The target, an Ecp2 effector domain-containing protein from Phaeosphaeria nodorum, posed a problem of mixed chemistry. Its site combined an exposed strand edge with acidic, aliphatic and aromatic side chains, so a binder had to satisfy backbone hydrogen bonds while accommodating both charged and nonpolar neighbours.

Target sequence: MRLTTTAILLPLLSLLSPTQAKPGSCPNAKYPTKPQYIEGYTAFCDNYMPVTGYYNLHTDDTLIANSPLIQADGSTARWVFKISIWTSNSYSNLLVNKYVDKDVCLRHFGAMLDLGGMGRDWCTVDGMFVAGAKGNEDLVAFKGGKNSLQIREIGNTQVVFESYRMRV

The starting design was a 63-residue minibinder: MEKLIEIFELGGIKFKLFEFAVEDKNGKEKKGYSHYYFKDGREKRLIVPNATSKEDLLKFIKQ

In silico complex, binder last:
Amino acid sequence: MRLTTTAILLPLLSLLSPTQAKPGSCPNAKYPTKPQYIEGYTAFCDNYMPVTGYYNLHTDDTLIANSPLIQADGSTARWVFKISIWTSNSYSNLLVNKYVDKDVCLRHFGAMLDLGGMGRDWCTVDGMFVAGAKGNEDLVAFKGGKNSLQIREIGNTQVVFESYRMRV
Amino acid sequence: MEKLIEIFELGGIKFKLFEFAVEDKNGKEKKGYSHYYFKDGREKRLIVPNATSKEDLLKFIKQ
């Protein structure tokens, strides 16, 4: 017996083989789980957004903070949450508070986890797999990311959101 | 209101360190820190609202 058995095994072997379509791995990497990252950026946005009285942001400003996150191996590391206001406008020091509120903050840091777009900076942790179906988001670790928002009203001005492990 | 604390150079770039008071969401006052520096023909500001010391602030220059 026979080529039929071989044909059946080929589809199974393709499923077992690592493919370039799989999310990246986090070998030896200390990265926060998805729930830990969500907790981190939620706290950041809750503490420092909206800017209606706590922090005035202007063009050429960068707001940066860090917080401890529990990584997939159980260790703790400090992770950066950063909002930078970039402009090519020759006129500087323009107030941008009304364009950067808590909902904007949550959406843009959260979008970094999105598989279909801007959030390509996640991976699976060693010994953890992205299983099909719901309920497996805890098995995915965030390795960092970047996202941006254009402020068309100010001319060539954007808000850049970044998160990554704090460099030593 | 920002209070100038120090002027220093790092990597050929001049930094002006400022301290400011902020209120958190519960109305509690705490201190934050910022740097002003010149890059690409523009003055830029780095705001570090959760730094608790100058040493903490300096770590963010590398970020």

All structures and effects on binding described here were predicted by computation, not measured. Each step changed the reference, meaning the best design so far, and was compared with it.

## Step 1: Position 35

Changing histidine 35 to tyrosine made predicted binding stronger. Neither residue, on the binder's third strand, held a steady contact with the target, so the effect was probably indirect. Elsewhere, binder Val22, Ile47 and Asp56 gained packing against target Tyr54, Tyr55 and Met166, respectively, while contacts with target Ala65 and Asn66 were lost. This design became the reference.

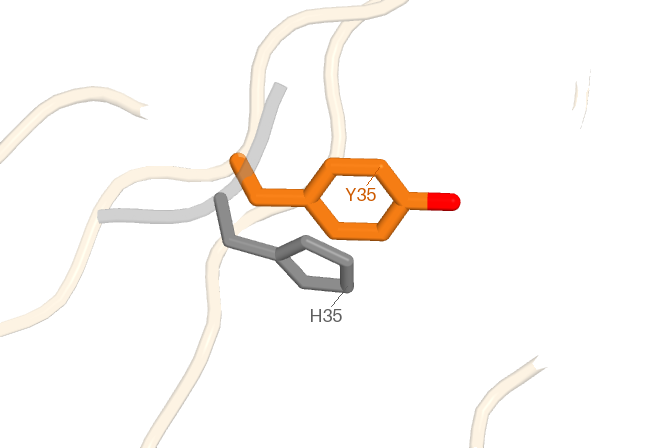
Histidine 35 to tyrosine, with no target residue near enough to draw; close-ups show old side chains in gray, new ones in orange and target residues in blue. Throughout, dashed lines are the polar contacts of just the one model drawn; only those that persist from model to model count as bonds in the text.

## Step 2: Position 43

Predicted binding was about the same after glutamate 43 was changed to phenylalanine. Both side chains, on the fourth strand, only grazed target Asp60, which may explain why removing the charge mattered little. The reference was retained.

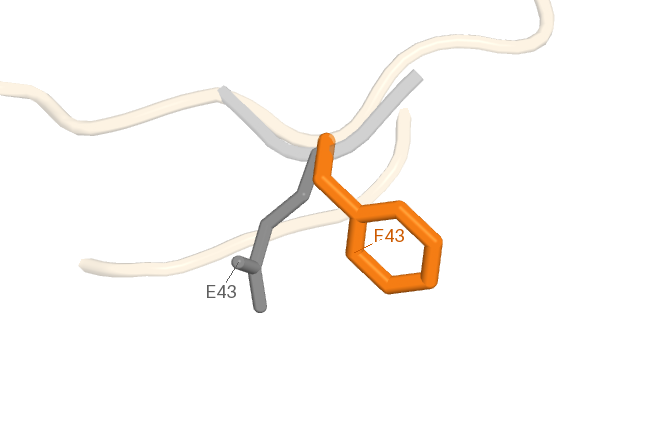
Glutamate 43 to phenylalanine, with no target residue close enough to be drawn.

## Step 3: Positions 20, 46 and 58

Changing phenylalanine 20 to isoleucine, leucine 46 to alanine and leucine 58 to valine together left predicted binding essentially unchanged. On the second strand, position 20 lost its packing against target Tyr54 and Tyr55. On the fourth, Ala46 kept only a marginal contact with target Thr62, where leucine had covered Thr62 and Ile64. Helix position 58 made no steady contact either way.

New contacts from binder Glu23 to target Tyr54, and from binder Asn50 to target Ala65 and Asn66, may have offset the losses. The set was not kept.

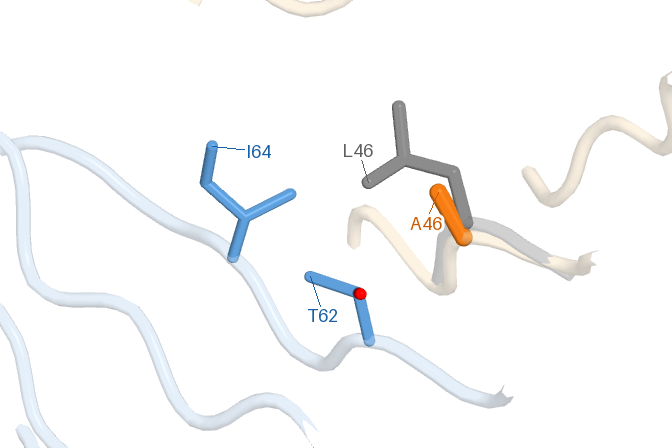
Leucine 46 to alanine, beside target Thr62 and Ile64.

## Step 4: Position 1

Methionine 1 to leucine gave weaker predicted binding. The backbone of the binder's terminal methionine had hydrogen-bonded to target Tyr54, whereas leucine hardly reached that residue. The branched side chain may have repositioned the terminus. Methionine stayed.

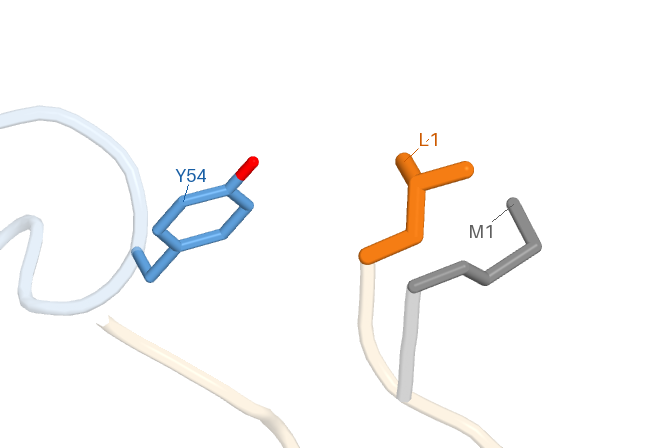
Methionine 1 to leucine, near target Tyr54.

## Step 5: Position 49

With proline 49 changed to tyrosine, predicted binding was weaker. In the loop after the fourth strand, proline had packed against target Tyr48, Tyr55, Leu63 and Ala65. Tyrosine retained Tyr48 and Leu63 and added a backbone hydrogen bond with target Ile64, but binder Val22 lost target Tyr55 and binder Phe60 lost target Met166. Proline's rigid ring may have held the loop in a shape that suited its surroundings, and it was retained.

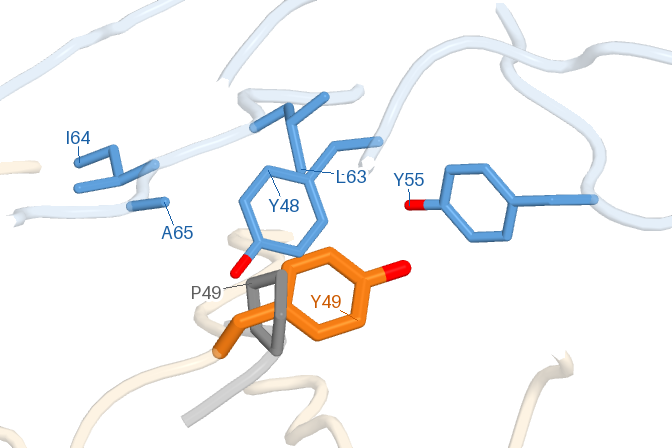
Proline 49 to tyrosine, among target Tyr48, Tyr55, Leu63, Ile64 and Ala65.

## Step 6: Positions 20, 23 and 46

The combination of phenylalanine 20 to isoleucine, glutamate 23 to leucine and leucine 46 to alanine strengthened predicted binding. Positions 20 and 46 again gave up most of their packing. However, Leu23 on the second strand lay against target Tyr54, where glutamate had made no steady contact. Binder Ala21 and Glu29 also packed on that tyrosine, and Glu29 hydrogen-bonded to it.

Leucine suits an aromatic neighbour, and the contrast with step 3 suggested a role for it, although the two designs also differed at position 58. All three changes entered the reference.

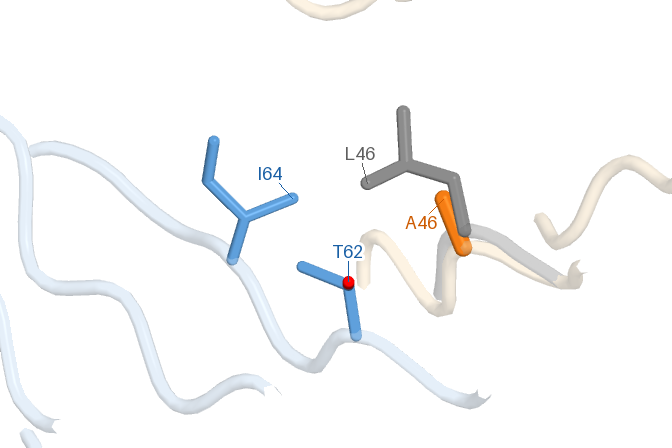
Leucine 46 to alanine, shown with target Thr62 and Ile64.

## Step 7: Positions 44, 46 and 63

Predicted binding became far weaker on changing lysine 44 to glutamate, alanine 46 to arginine and glutamine 63 to glutamate. On the fourth strand, Glu44 forfeited the salt bridge to target Asp60, and Arg46 packed on target Thr62 but brought positive charge close to target Lys82. Terminal Glu63 gained contacts with target Tyr164 but lost packing on target Ile64 and Arg167. Binder Ala21 and Glu29 also left target Tyr54.

The charge mismatches were plausible causes, but their individual effects could not be separated. The changes were discarded.

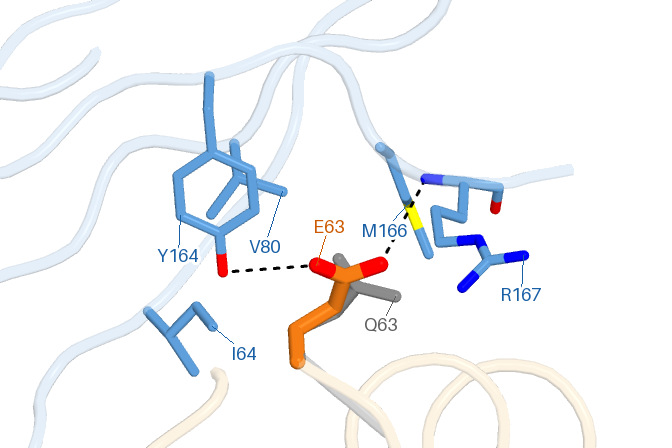
Glutamine 63 to glutamate, with target Ile64, Val80, Tyr164, Met166 and Arg167.

## Step 8: Position 46

Returning alanine 46 to leucine, with no other change, made predicted binding much weaker. Leucine recovered its packing on target Thr62 and Ile64, yet binder Ala21 and Glu29 lost target Tyr54, as they had in the Arg46 design. Bulk here may have shifted the binder's sheet away from that tyrosine. Alanine was thus favored in this background and stayed, although it had brought no net gain alongside the other changes of step 3.

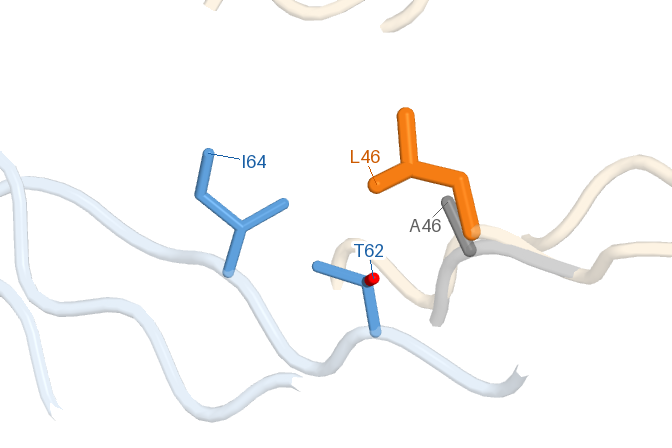
Alanine 46 to leucine, against target Thr62 and Ile64.

## Step 9: Position 21

Alanine 21 to serine had no appreciable effect on predicted binding. Both small residues packed on target Tyr54 from the second strand, and the added hydroxyl appeared simply to be tolerated. The reference kept alanine.

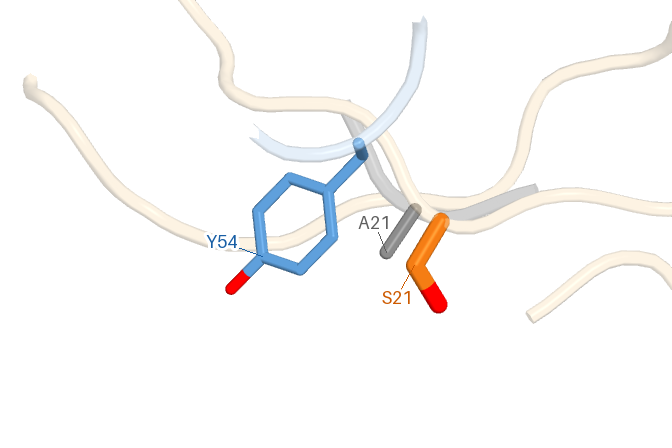
Alanine 21 to serine, next to target Tyr54.

## Step 10: Position 25

When lysine 25 was changed to glutamate, predicted binding held about level. This loop residue lost a salt bridge to target Asp46 and was left brushing target Asn47. The ion pair may have been worth little, as is common where water competes for the charges. The change was not adopted.

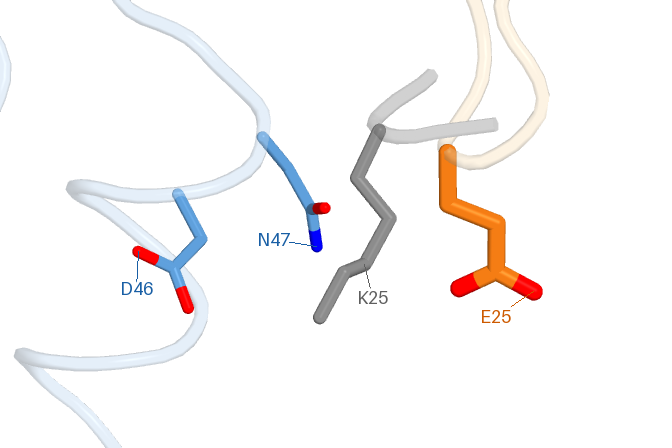
Lysine 25 to glutamate, near target Asp46 and Asn47.

## Step 11: Position 48

Much weaker predicted binding followed the change of valine 48 to leucine. At the end of the fourth strand, leucine packed on target Ile64, which valine had only skimmed. However, binder Phe60 lost target Ala65, and binder Gln63 lost both its packing on target Ile64 and its backbone hydrogen bond to target Lys82. The longer side chain probably crowded the binder's C-terminal segment. Valine remained.

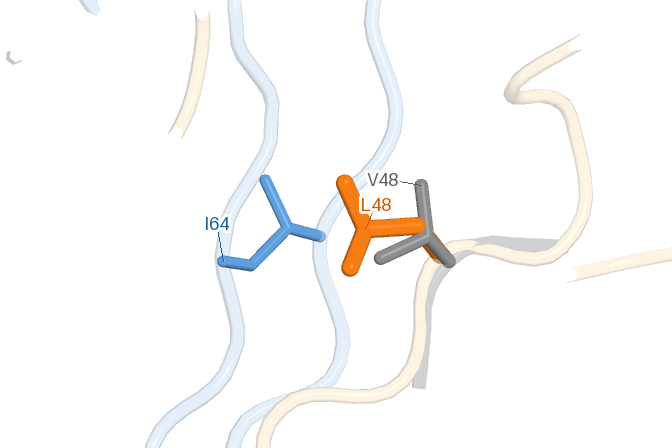
Valine 48 to leucine, beside target Ile64.

## Step 12: Positions 24, 42 and 49

Together, aspartate 24 to leucine, arginine 42 to methionine and proline 49 to valine weakened predicted binding greatly. Leu24, on the second strand, gained packing on target Asn47 and Tyr48. Met42, on the fourth, touched target Asp60 and Asn89 but could not reproduce arginine's salt bridge and hydrogen bond to them. Val49 exchanged target Leu63 for Tyr55 and Ala65 and bonded to the Ile64 backbone.

Binder Ala21 and Glu29 again lost target Tyr54. No single change could be assigned the loss, and none was kept.

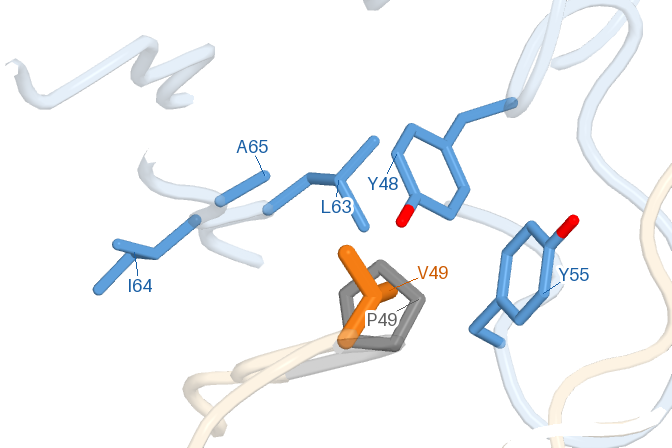
Proline 49 to valine, among target Tyr48, Tyr55, Leu63, Ile64 and Ala65.

## Step 13: Position 47

Changing isoleucine 47 to lysine left predicted binding far weaker. Isoleucine had packed on target Tyr55 and Leu63 while its backbone paired with target Thr62 and Ile64. The lysine design could not be placed reliably on the target, so its contacts were unknown. Putting a charge in this nonpolar spot probably disrupted the centre of the strand pairing. Isoleucine was retained.

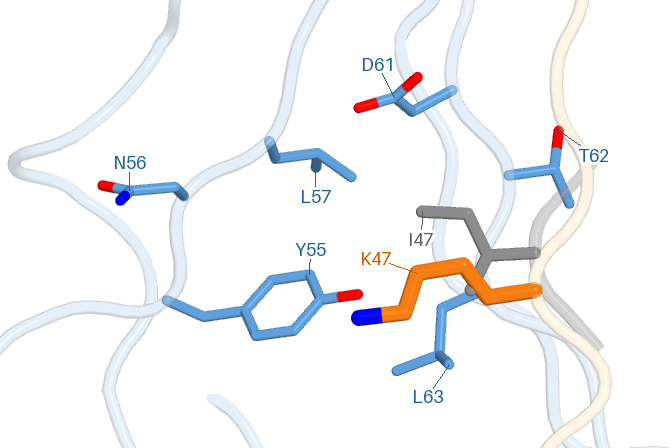
Isoleucine 47 to lysine, with target Tyr55, Asn56, Leu57, Asp61, Thr62 and Leu63.

## Step 14: Position 8

Predicted binding was stronger with phenylalanine 8 changed to methionine. This first-strand position had no steady target contact before or after. Binder Asn50 gained a hydrogen bond to target Asn66, but the contacts did not explain how a distant change helped. This design became the reference.

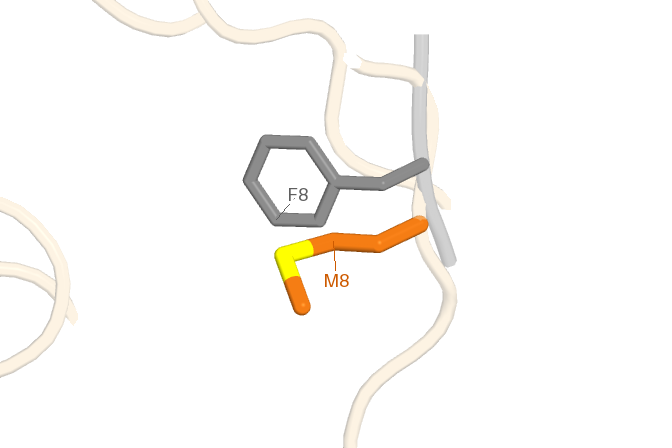
Phenylalanine 8 to methionine, with no target residue within drawing range.

## Step 15: Position 29

Shortening glutamate 29 to aspartate made little difference to predicted binding. The third-strand side chain went from packing on target Tyr54 to scarcely reaching it, suggesting that this contact alone was dispensable. The reference stood.

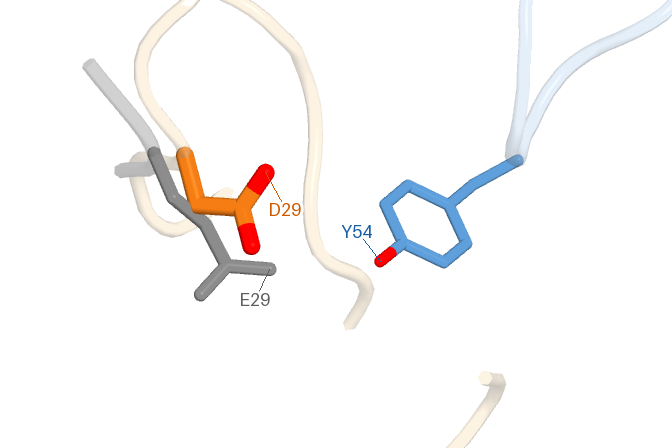
Glutamate 29 to aspartate, near target Tyr54.

## Step 16: Position 49

Proline 49 to methionine resulted in weaker predicted binding. Methionine kept target Tyr48 and Leu63, reached Tyr55 and bonded to the Ile64 backbone. Meanwhile, binder Ile47 lost target Leu63, and binder Gln63 lost its backbone hydrogen bond to target Tyr164. Every replacement for proline had supplied the extra backbone bond without a net benefit, consistent with loop shape mattering more. Proline stayed.

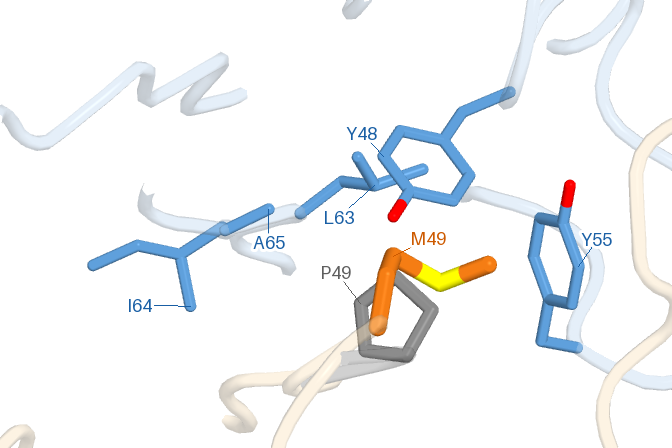
Proline 49 to methionine, with target Tyr48, Tyr55, Leu63, Ile64 and Ala65.

## The final design

The best design came from step 14 and carried Met8, Ile20, Leu23, Tyr35 and Ala46. Its predicted binding was far stronger than that of the start, and its interface was modelled with confidence.

Final sequence: MEKLIEIMELGGIKFKLFEIAVLDKNGKEKKGYSYYYFKDGREKRAIVPNATSKEDLLKFIKQ

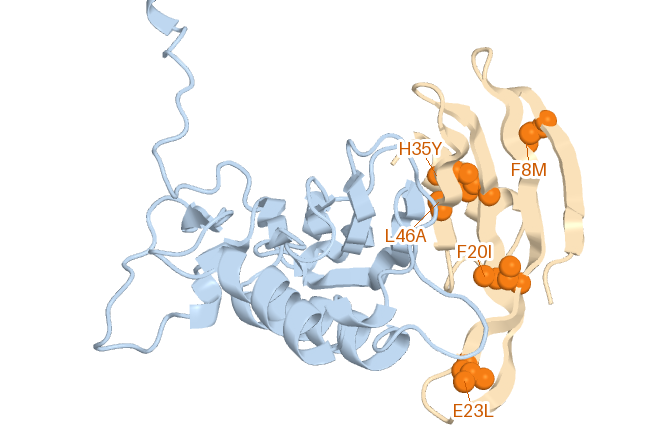
The final complex, with the target in pale blue, the binder in pale orange and side chains that differ from the start as orange spheres.

## What the predictions favored

The interface rested on backbone pairing of binder Arg45 and Ile47 with target Asp60, Thr62 and Ile64. The predictions favored nonpolar isoleucine at binder position 47, compact residues at 46 and 48, and proline at 49. Binder Arg42, Lys44 and Arg45 supplied positive charge to target Asp60 and Asp61, although their contributions were never isolated.

On one flank, a small residue at binder position 21 and nonpolar Val22 and Leu23 covered target Tyr54 and Tyr55. On the other, binder Asn50 hydrogen-bonded to target Asn66, while binder Phe60 and Gln63 packed on target Ile64 and Met166. Away from the interface, Met8 and Tyr35 were preferred, and terminal Met1 fared better than leucine.

The predictions argued against lysine at 47, added bulk at 46 or 48, replacement of Pro49 and, less certainly, loss of the positive charges facing target Asp60. Extra local packing was repeatedly unhelpful when it came at the expense of contacts on either flank.